The target is a hemerythrin HHE cation binding domain-containing protein from Thalassobacillus.

Target sequence: MSHECAGIQVESGTKLSAPLQHLKDEHPILLGMMDELEDLAEQLKAVGEAHTNLLRLREEVVLFMEELLPHSEKEEGFLFPMLGSYIGKETGPIVVMEYQHEMAKENFEAYLRGTFDLSETITAKEAEKLYNRVIEGCSILISHFHKEENVLFPMAENMLTDVDKAALMKHYKIS

Starting minibinder sequence: SEEERRSARRQLAFWEEVAKEQKKDVEKLARQIEEVLAAGDESEESRERLISLKLQYIVHHAYYEDSLDRIESYRRALA

This is the structural model for those sequences.
């Protein structure tokens, strides 16, 4: 139950204008990809044939990163700095959001590095560590997207000016 | 595993430090809201400032609560 502070409530049902809705609209595709990555990684972790299966998962992680990085850049390059001018950049929500982006990307990048030139003799224990990188990256981002949709984007909609929103539309190339 | 416990301890330390700073932010915003209310200024500028402070408070508080939840989760994992 949200606690009402001075008669203002921030709800996940807030109607978002074009630039914030654009970012939110990218989440279902990314969430669907992460659901599949997480399921695949968990299944493959439970069976043998690590060399083949890690390379199979690698292909899916590459495709996911191709979708994730442009989305992440829109937030890191434009939205987060802009919000930071309103709510602070040195502590608080923006620092958390940037940390979560960094940690999630680090997990997927570590997976990609660990599966580049993958040894045919990789052990089950080594493979488990790599699968867990994908699972952890997904866990971080799923939680992160949920917080954006329920808290950050509604707050941004209420706080950003029309000028701010127009600047985001220009950067995101939305008419 | 021992590696998982080391990772959880590092995460716990991070979120504890984040939460400490978030608490300061939340408390500062609460004081600023109280000061605006206590001034009793009914100007449009004062009302706009109050709305801005309340929005800031809500978002900072939500992230602070999230950090406390993460801290609790890591402490359970390490217990």
């Amino acid at each position: 139950m949200s606690h009402e502070c001075a008669g203002i409530q921030v709800e996940s049902g807030t109607k978002l204008s074009a630039p914030l809705q654009h970012l939110k609209d990218e989440h279902p595709i990314l969430l669907g990809m992460m659901d599949e990555l997480e399921d695949l990684a968990e299944q493959l972790k439970a069976v043998g044939e690590a060399h083949t299966n890690l390379l199979r998962l690698r292909e899916e992680v590459v495709l996911f990163m191709e979708e994730l990085l442009p989305h992440s850049e829109k937030e890191e390059g434009f939205l987060f700095p802009m919000l930071g001018s309103y709510i602070g950049k040195e502590t608080g929500p923006i620092v958390v959001m940037e940390y979560q982006h960094e940690m999630a990307k680090e997990n997927f990048e570590a997976y990609l590095r660990g599966t580049f030139d993958l040894s045919e003799t990789i052990t089950a224990k080594e493979a488990e560590k790599l699968y867990n990188r994908v699972i952890e990256g997904c866990s971080i981002l799923i939680s992160h997207f949920h917080k954006e949709e329920n808290v950050l984007f509604p707050m941004a909609e209420n706080m950003l000016t029309d000028v701010d929103k127009a600047a985001l539309m220009k950067h995101y190339k939305i008419s | 595993s021992e590696e998982e416990r080391r990772s959880a301890r590092r995460q716990l330390a991070f979120w504890e430090e984040v939460a400490k700073e978030q608490k300061k932010d939340v408390e500062k915003l609460a004081r600023q809201i109280e000061e605006v209310l206590a001034a009793g200024d009914e100007s449009e500028e004062s009302r706009e400032r109050l709305i801005s402070l309340k929005l800031q408070y809500i978002v900072h508080h939500a992230y602070y609560e999230d950090s406390l939840d993460r801290i609790e989760s890591y402490r359970r994992a390490l217990a």

All structures and effects described here come from a computational model, so they are plausible predictions that no measurement has verified.

The first candidate carries L55I, in the binder's second helix, where the leucine rests against target residues I8, N158 and M159. Predicted affinity falls. The isoleucine keeps only M159, and binder I51 also loses target I8, although binder Q56 and A62 pick up contacts with target M159 and H3. Branching close to the backbone probably makes isoleucine less able to span this site. The starting design remains the template, the best design so far and the one to which each mutation is applied.

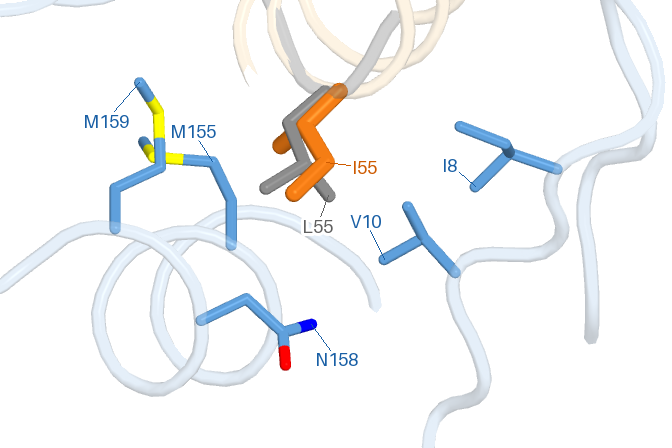
L55I beside target I8, N158 and M159, with the old side chain in gray, the new one in orange and target residues in blue. In every panel, a dashed line is a polar contact in that particular model; the text goes by what most predictions agree on, which may be fewer bonds.

H60Y, further along the same helix, replaces a histidine that lies against target I87 and P93 and hydrogen-bonds to the backbone of I87. The modelled interaction gets much weaker, and the template is kept. The model cannot place this binder reliably, so any explanation is tentative, but tyrosine's projecting hydroxyl may be hard to accommodate in this setting.

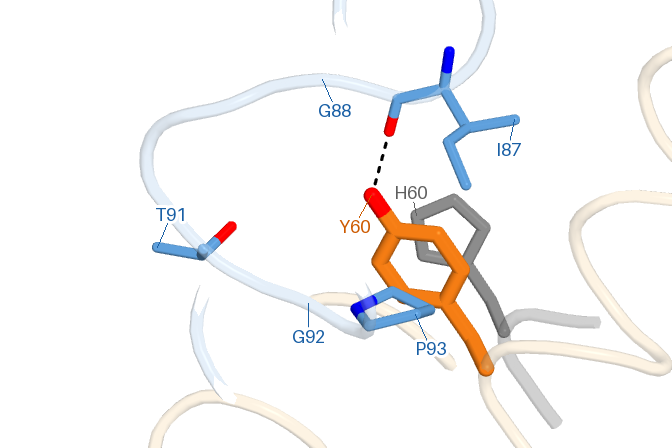
H60Y with target I87, G88, T91, G92 and P93.

H60S puts a small polar side chain in place of the same ring on target I87 and P93. Computed binding goes down sharply. Again no dependable binding arrangement emerges, and the histidine stays. Serine is probably too short to cover these nonpolar residues.

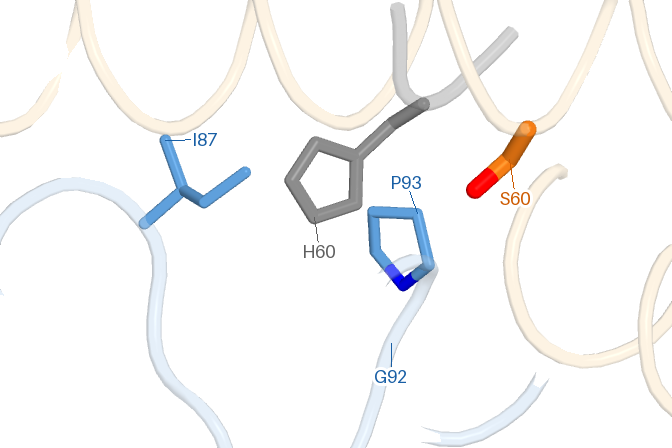
H60S near target I87, G92 and P93.

In the binder's first helix, F14M exchanges a phenylalanine that leans on target Y99. Predicted affinity drops steeply, leaving the template as it was. The position of the binder becomes uncertain, perhaps because a flexible methionine cannot supply the broad, rigid face of an aromatic ring.

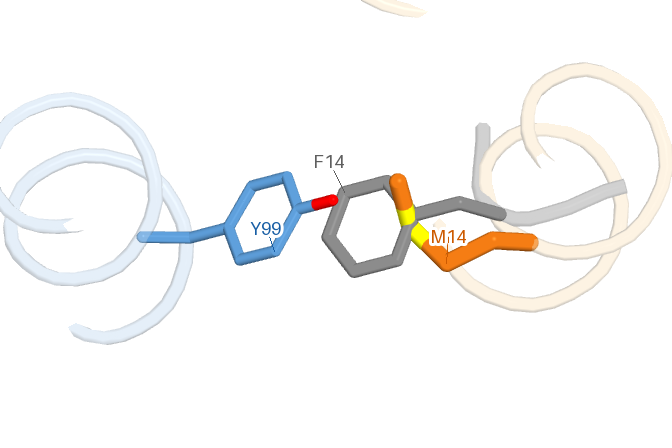
F14M next to target Y99.

V59A shortens a side chain in the second helix that touches target I87, P93 and M155. The modelled interaction gets stronger, and this candidate becomes the template. The alanine touches only M155, and the binder shifts on the target. Binder S52 gains a hydrogen bond to target N158, and binder L55 reaches target V10 and P154. In exchange, binder I51 and L55 leave target I8, and the salt bridge from binder E3 to target K129 disappears. The smaller residue seems to let the helix settle into a more favorable position, even though it makes fewer contacts itself.

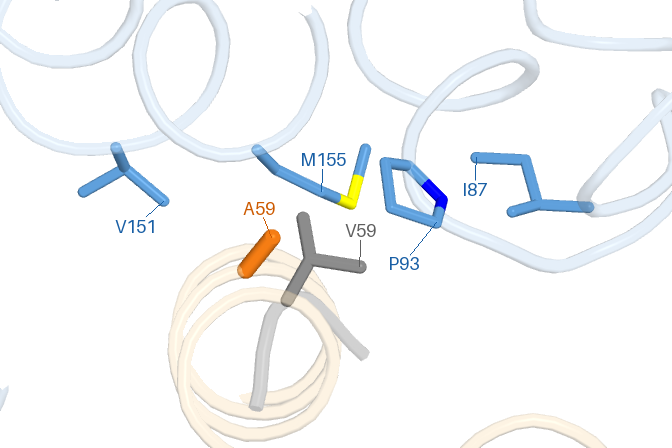
V59A among target I87, P93, V151 and M155.

S52P alters the serine that now hydrogen-bonds to target N158. Computed binding goes down by a wide margin, so the serine is retained. Proline makes no lasting contact with the target, binder L55 loses target P154 and M155, and binder D66 loses a hydrogen bond to target Q100. Proline has neither a hydroxyl nor a backbone NH, and it may distort the helix as well as remove the bond.

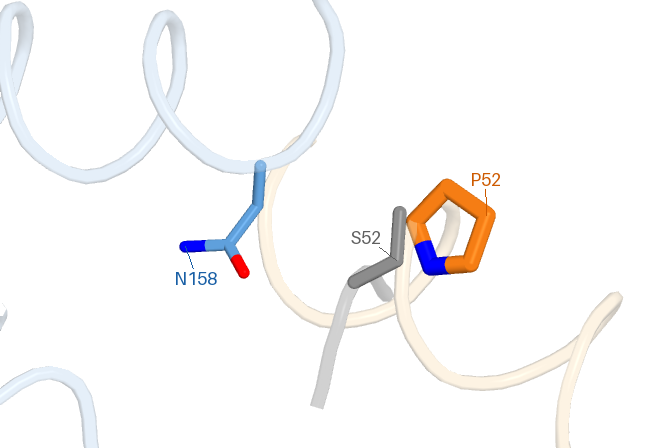
S52P opposite target N158.

S52N replaces the same partner of target N158 with a longer polar residue. Predicted affinity falls a long way, and the template stands. The asparagine only grazes target M159, while binder L55 loses target P154 and M155, and binder Q56 loses M155 too. Both replacements of the serine loosen the neighboring packing, which suggests that its compact shape matters along with its polarity.

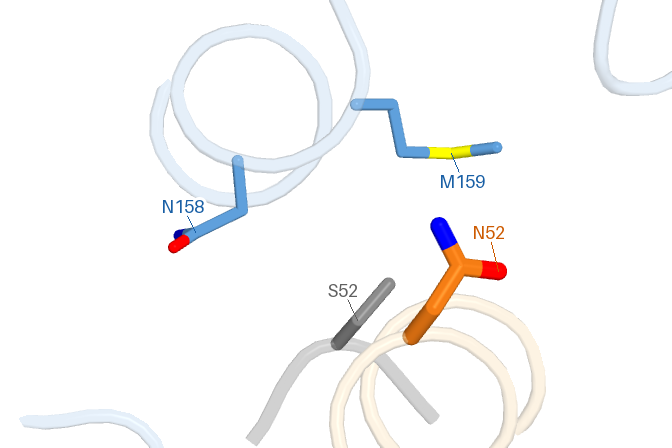
S52N with target N158 and M159.

H60M tests a flexible, nonpolar side chain in place of the histidine, which still rests on target I87 and P93 in the shifted template. The modelled interaction becomes far weaker, and the mutation is dropped. The model finds no trustworthy placement for the binder. Hydrophobic character alone appears insufficient at this site.

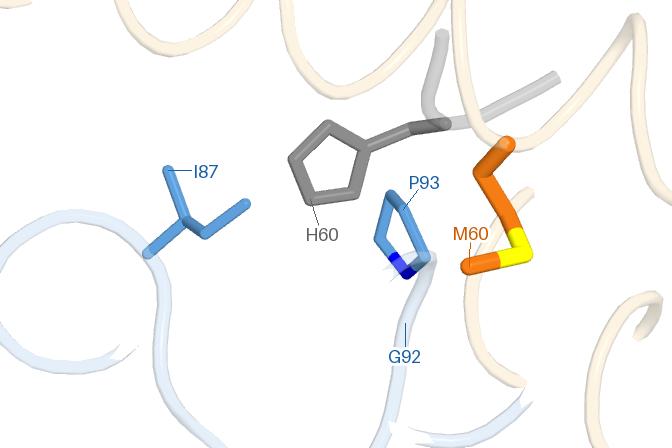
H60M beside target I87, G92 and P93.

H60W swaps that histidine on target I87 and P93 for a larger, double ring. Computed binding goes up greatly, and the template now carries V59A/H60W. Tryptophan keeps both contacts and extends to G92 in the adjoining target loop. Binder F14 gains target V95 and binder I33 gains target I8, while binder A59 loses target M155. A broad, flat, mostly nonpolar face probably suits the surface formed by isoleucine, glycine and proline. Tyrosine was tried only with valine still at position 59, so its different result could reflect either its hydroxyl or that neighbor.

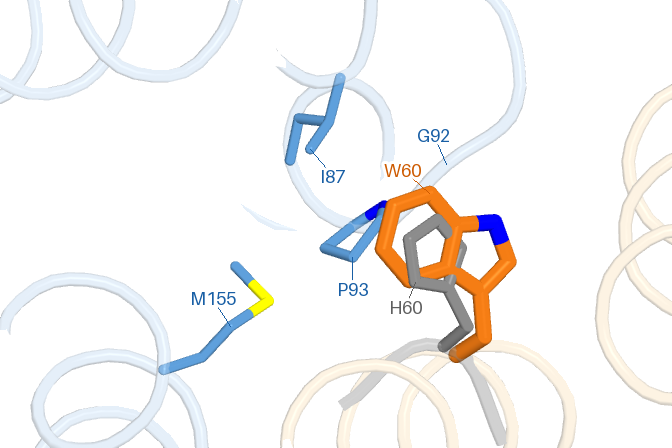
H60W with target I87, G92, P93 and M155.

R70I lies toward the end of the second helix, where the template's arginine lies along target Y99 and M103. Predicted affinity rises, and the mutation joins the template. Isoleucine touches only Y99, and a backbone hydrogen bond appears between binder A62 and target K147. A compact hydrocarbon side chain may cover the tyrosine ring at less cost than arginine, which is flexible and carries a charge that favors water.

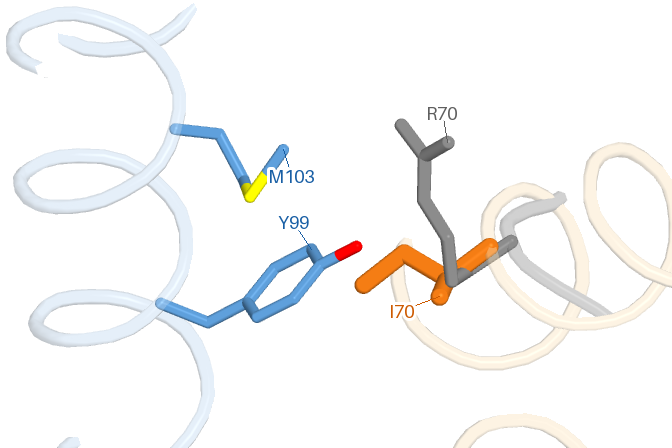
R70I near target Y99 and M103.

L55Y changes the leucine that now sits among target V10, P154, M155 and N158. Computed binding stays about level, and the leucine is kept. Tyrosine preserves these contacts and adds a hydrogen bond to target T14, but binder S52 loses its bond to target N158. The gain and the loss may cancel. Like leucine, and unlike isoleucine, tyrosine is unbranched at its first side-chain carbon, which may help it fit.

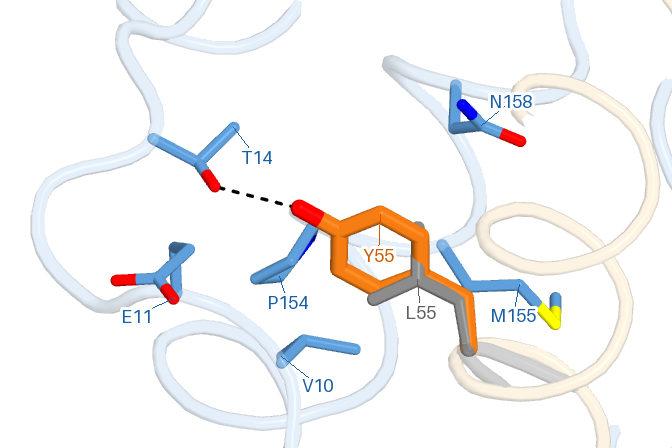
L55Y among target V10, T14, P154, M155 and N158.

A62I enlarges an alanine that touches target K147 and V151 and makes the backbone hydrogen bond to K147. The modelled interaction is essentially unchanged, as is the template. Isoleucine touches the same residues without the hydrogen bond. There seems to be room for the extra bulk, but no net benefit from it.

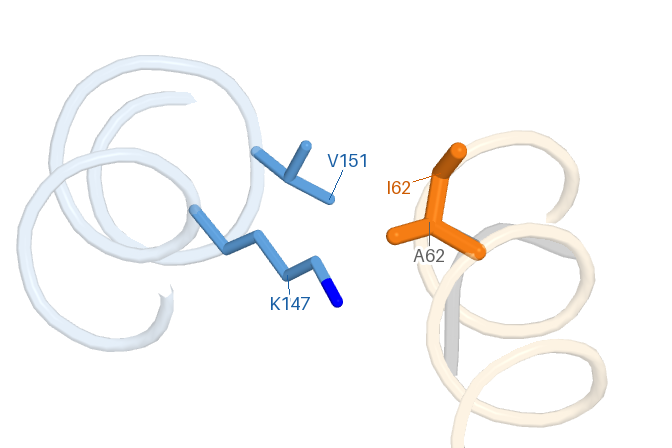
A62I against target K147 and V151.

H61K replaces a histidine that touches C5, in the loop near the target's N-terminus. Predicted affinity holds roughly steady, and the histidine remains. Lysine finds no persistent partner, and binder Y57 loses target I8. These loop contacts apparently contribute little.

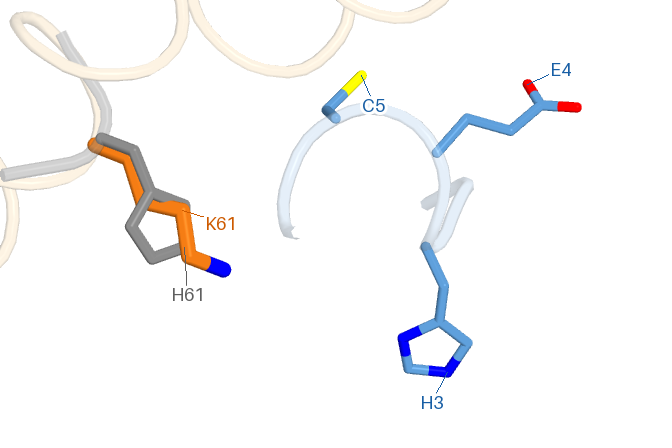
H61K beside target H3, E4 and C5.

W60F reduces the ring that covers target I87, G92 and P93. Computed binding hardly moves, so the template keeps its tryptophan. Phenylalanine holds I87 and P93 but not G92, and binder A59 regains target M155. In this setting, a nonpolar aromatic face on I87 and P93 seems to matter more than reaching the glycine.

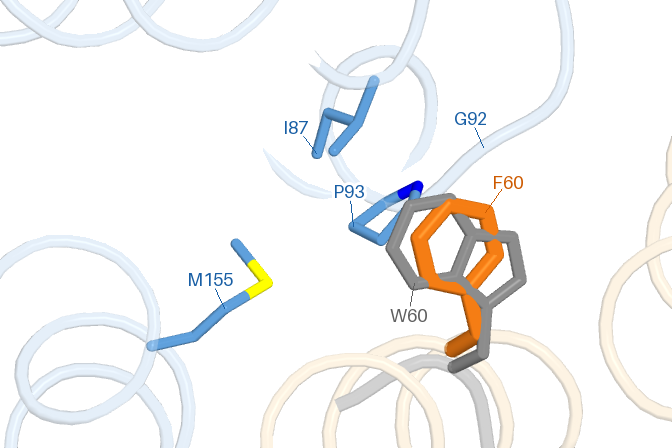
W60F with target I87, G92, P93 and M155.

Y57V, also in the second helix, removes a ring that rests on target C5 and I8. The modelled interaction is about as strong as before, and the tyrosine stays. Valine has no stable contact with the target, a further hint that this part of the N-terminal loop offers little.

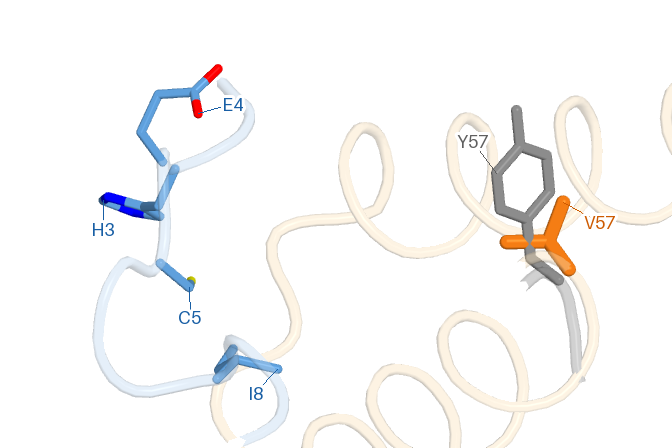
Y57V near target H3, E4, C5 and I8.

The best design overall is V59A/H60W/R70I. Its predicted affinity is far above that of the starting design, and the model places it on the target with confidence.

Final minibinder sequence: SEEERRSARRQLAFWEEVAKEQKKDVEKLARQIEEVLAAGDESEESRERLISLKLQYIAWHAYYEDSLDIIESYRRALA

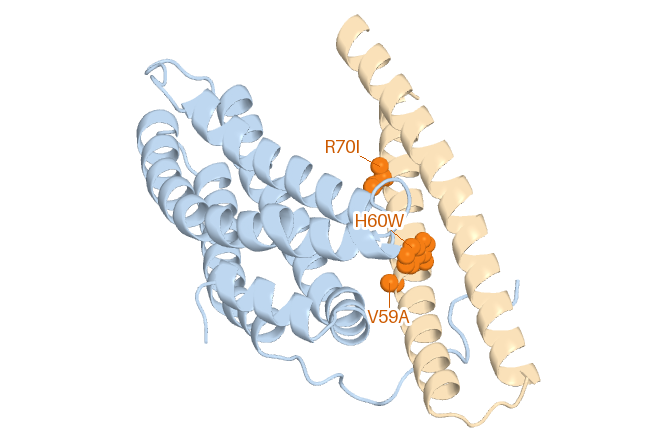
The whole final complex, with the target in pale blue, the binder in pale orange and the side chains that differ from the start as orange spheres.

The predictions favor a binder whose second helix presents a largely nonpolar face to this target. Position 60 prefers tryptophan or phenylalanine over target I87 and P93, next to a small alanine at 59. Position 70 does better with isoleucine than arginine against target Y99. Position 55 accepts leucine or tyrosine over target V10, P154, M155 and N158, and position 52 favors serine facing N158. In the first helix, phenylalanine is preferred to methionine at 14, where it ends up on target V95.

Other contacts in the final model were not tested by mutation. Binder W15 covers target V95, V96 and Y99, binder Y63 lies on target P93, V96, M97 and K147, and binder D66 forms a salt bridge with K147 and a hydrogen bond with target Q100. Positions 57, 61 and 62 tolerate the replacements tried, with no predicted gain. The model argues against proline or asparagine at 52 and serine or methionine at 60, and, at least in the starting design, against isoleucine at 55 and tyrosine at 60.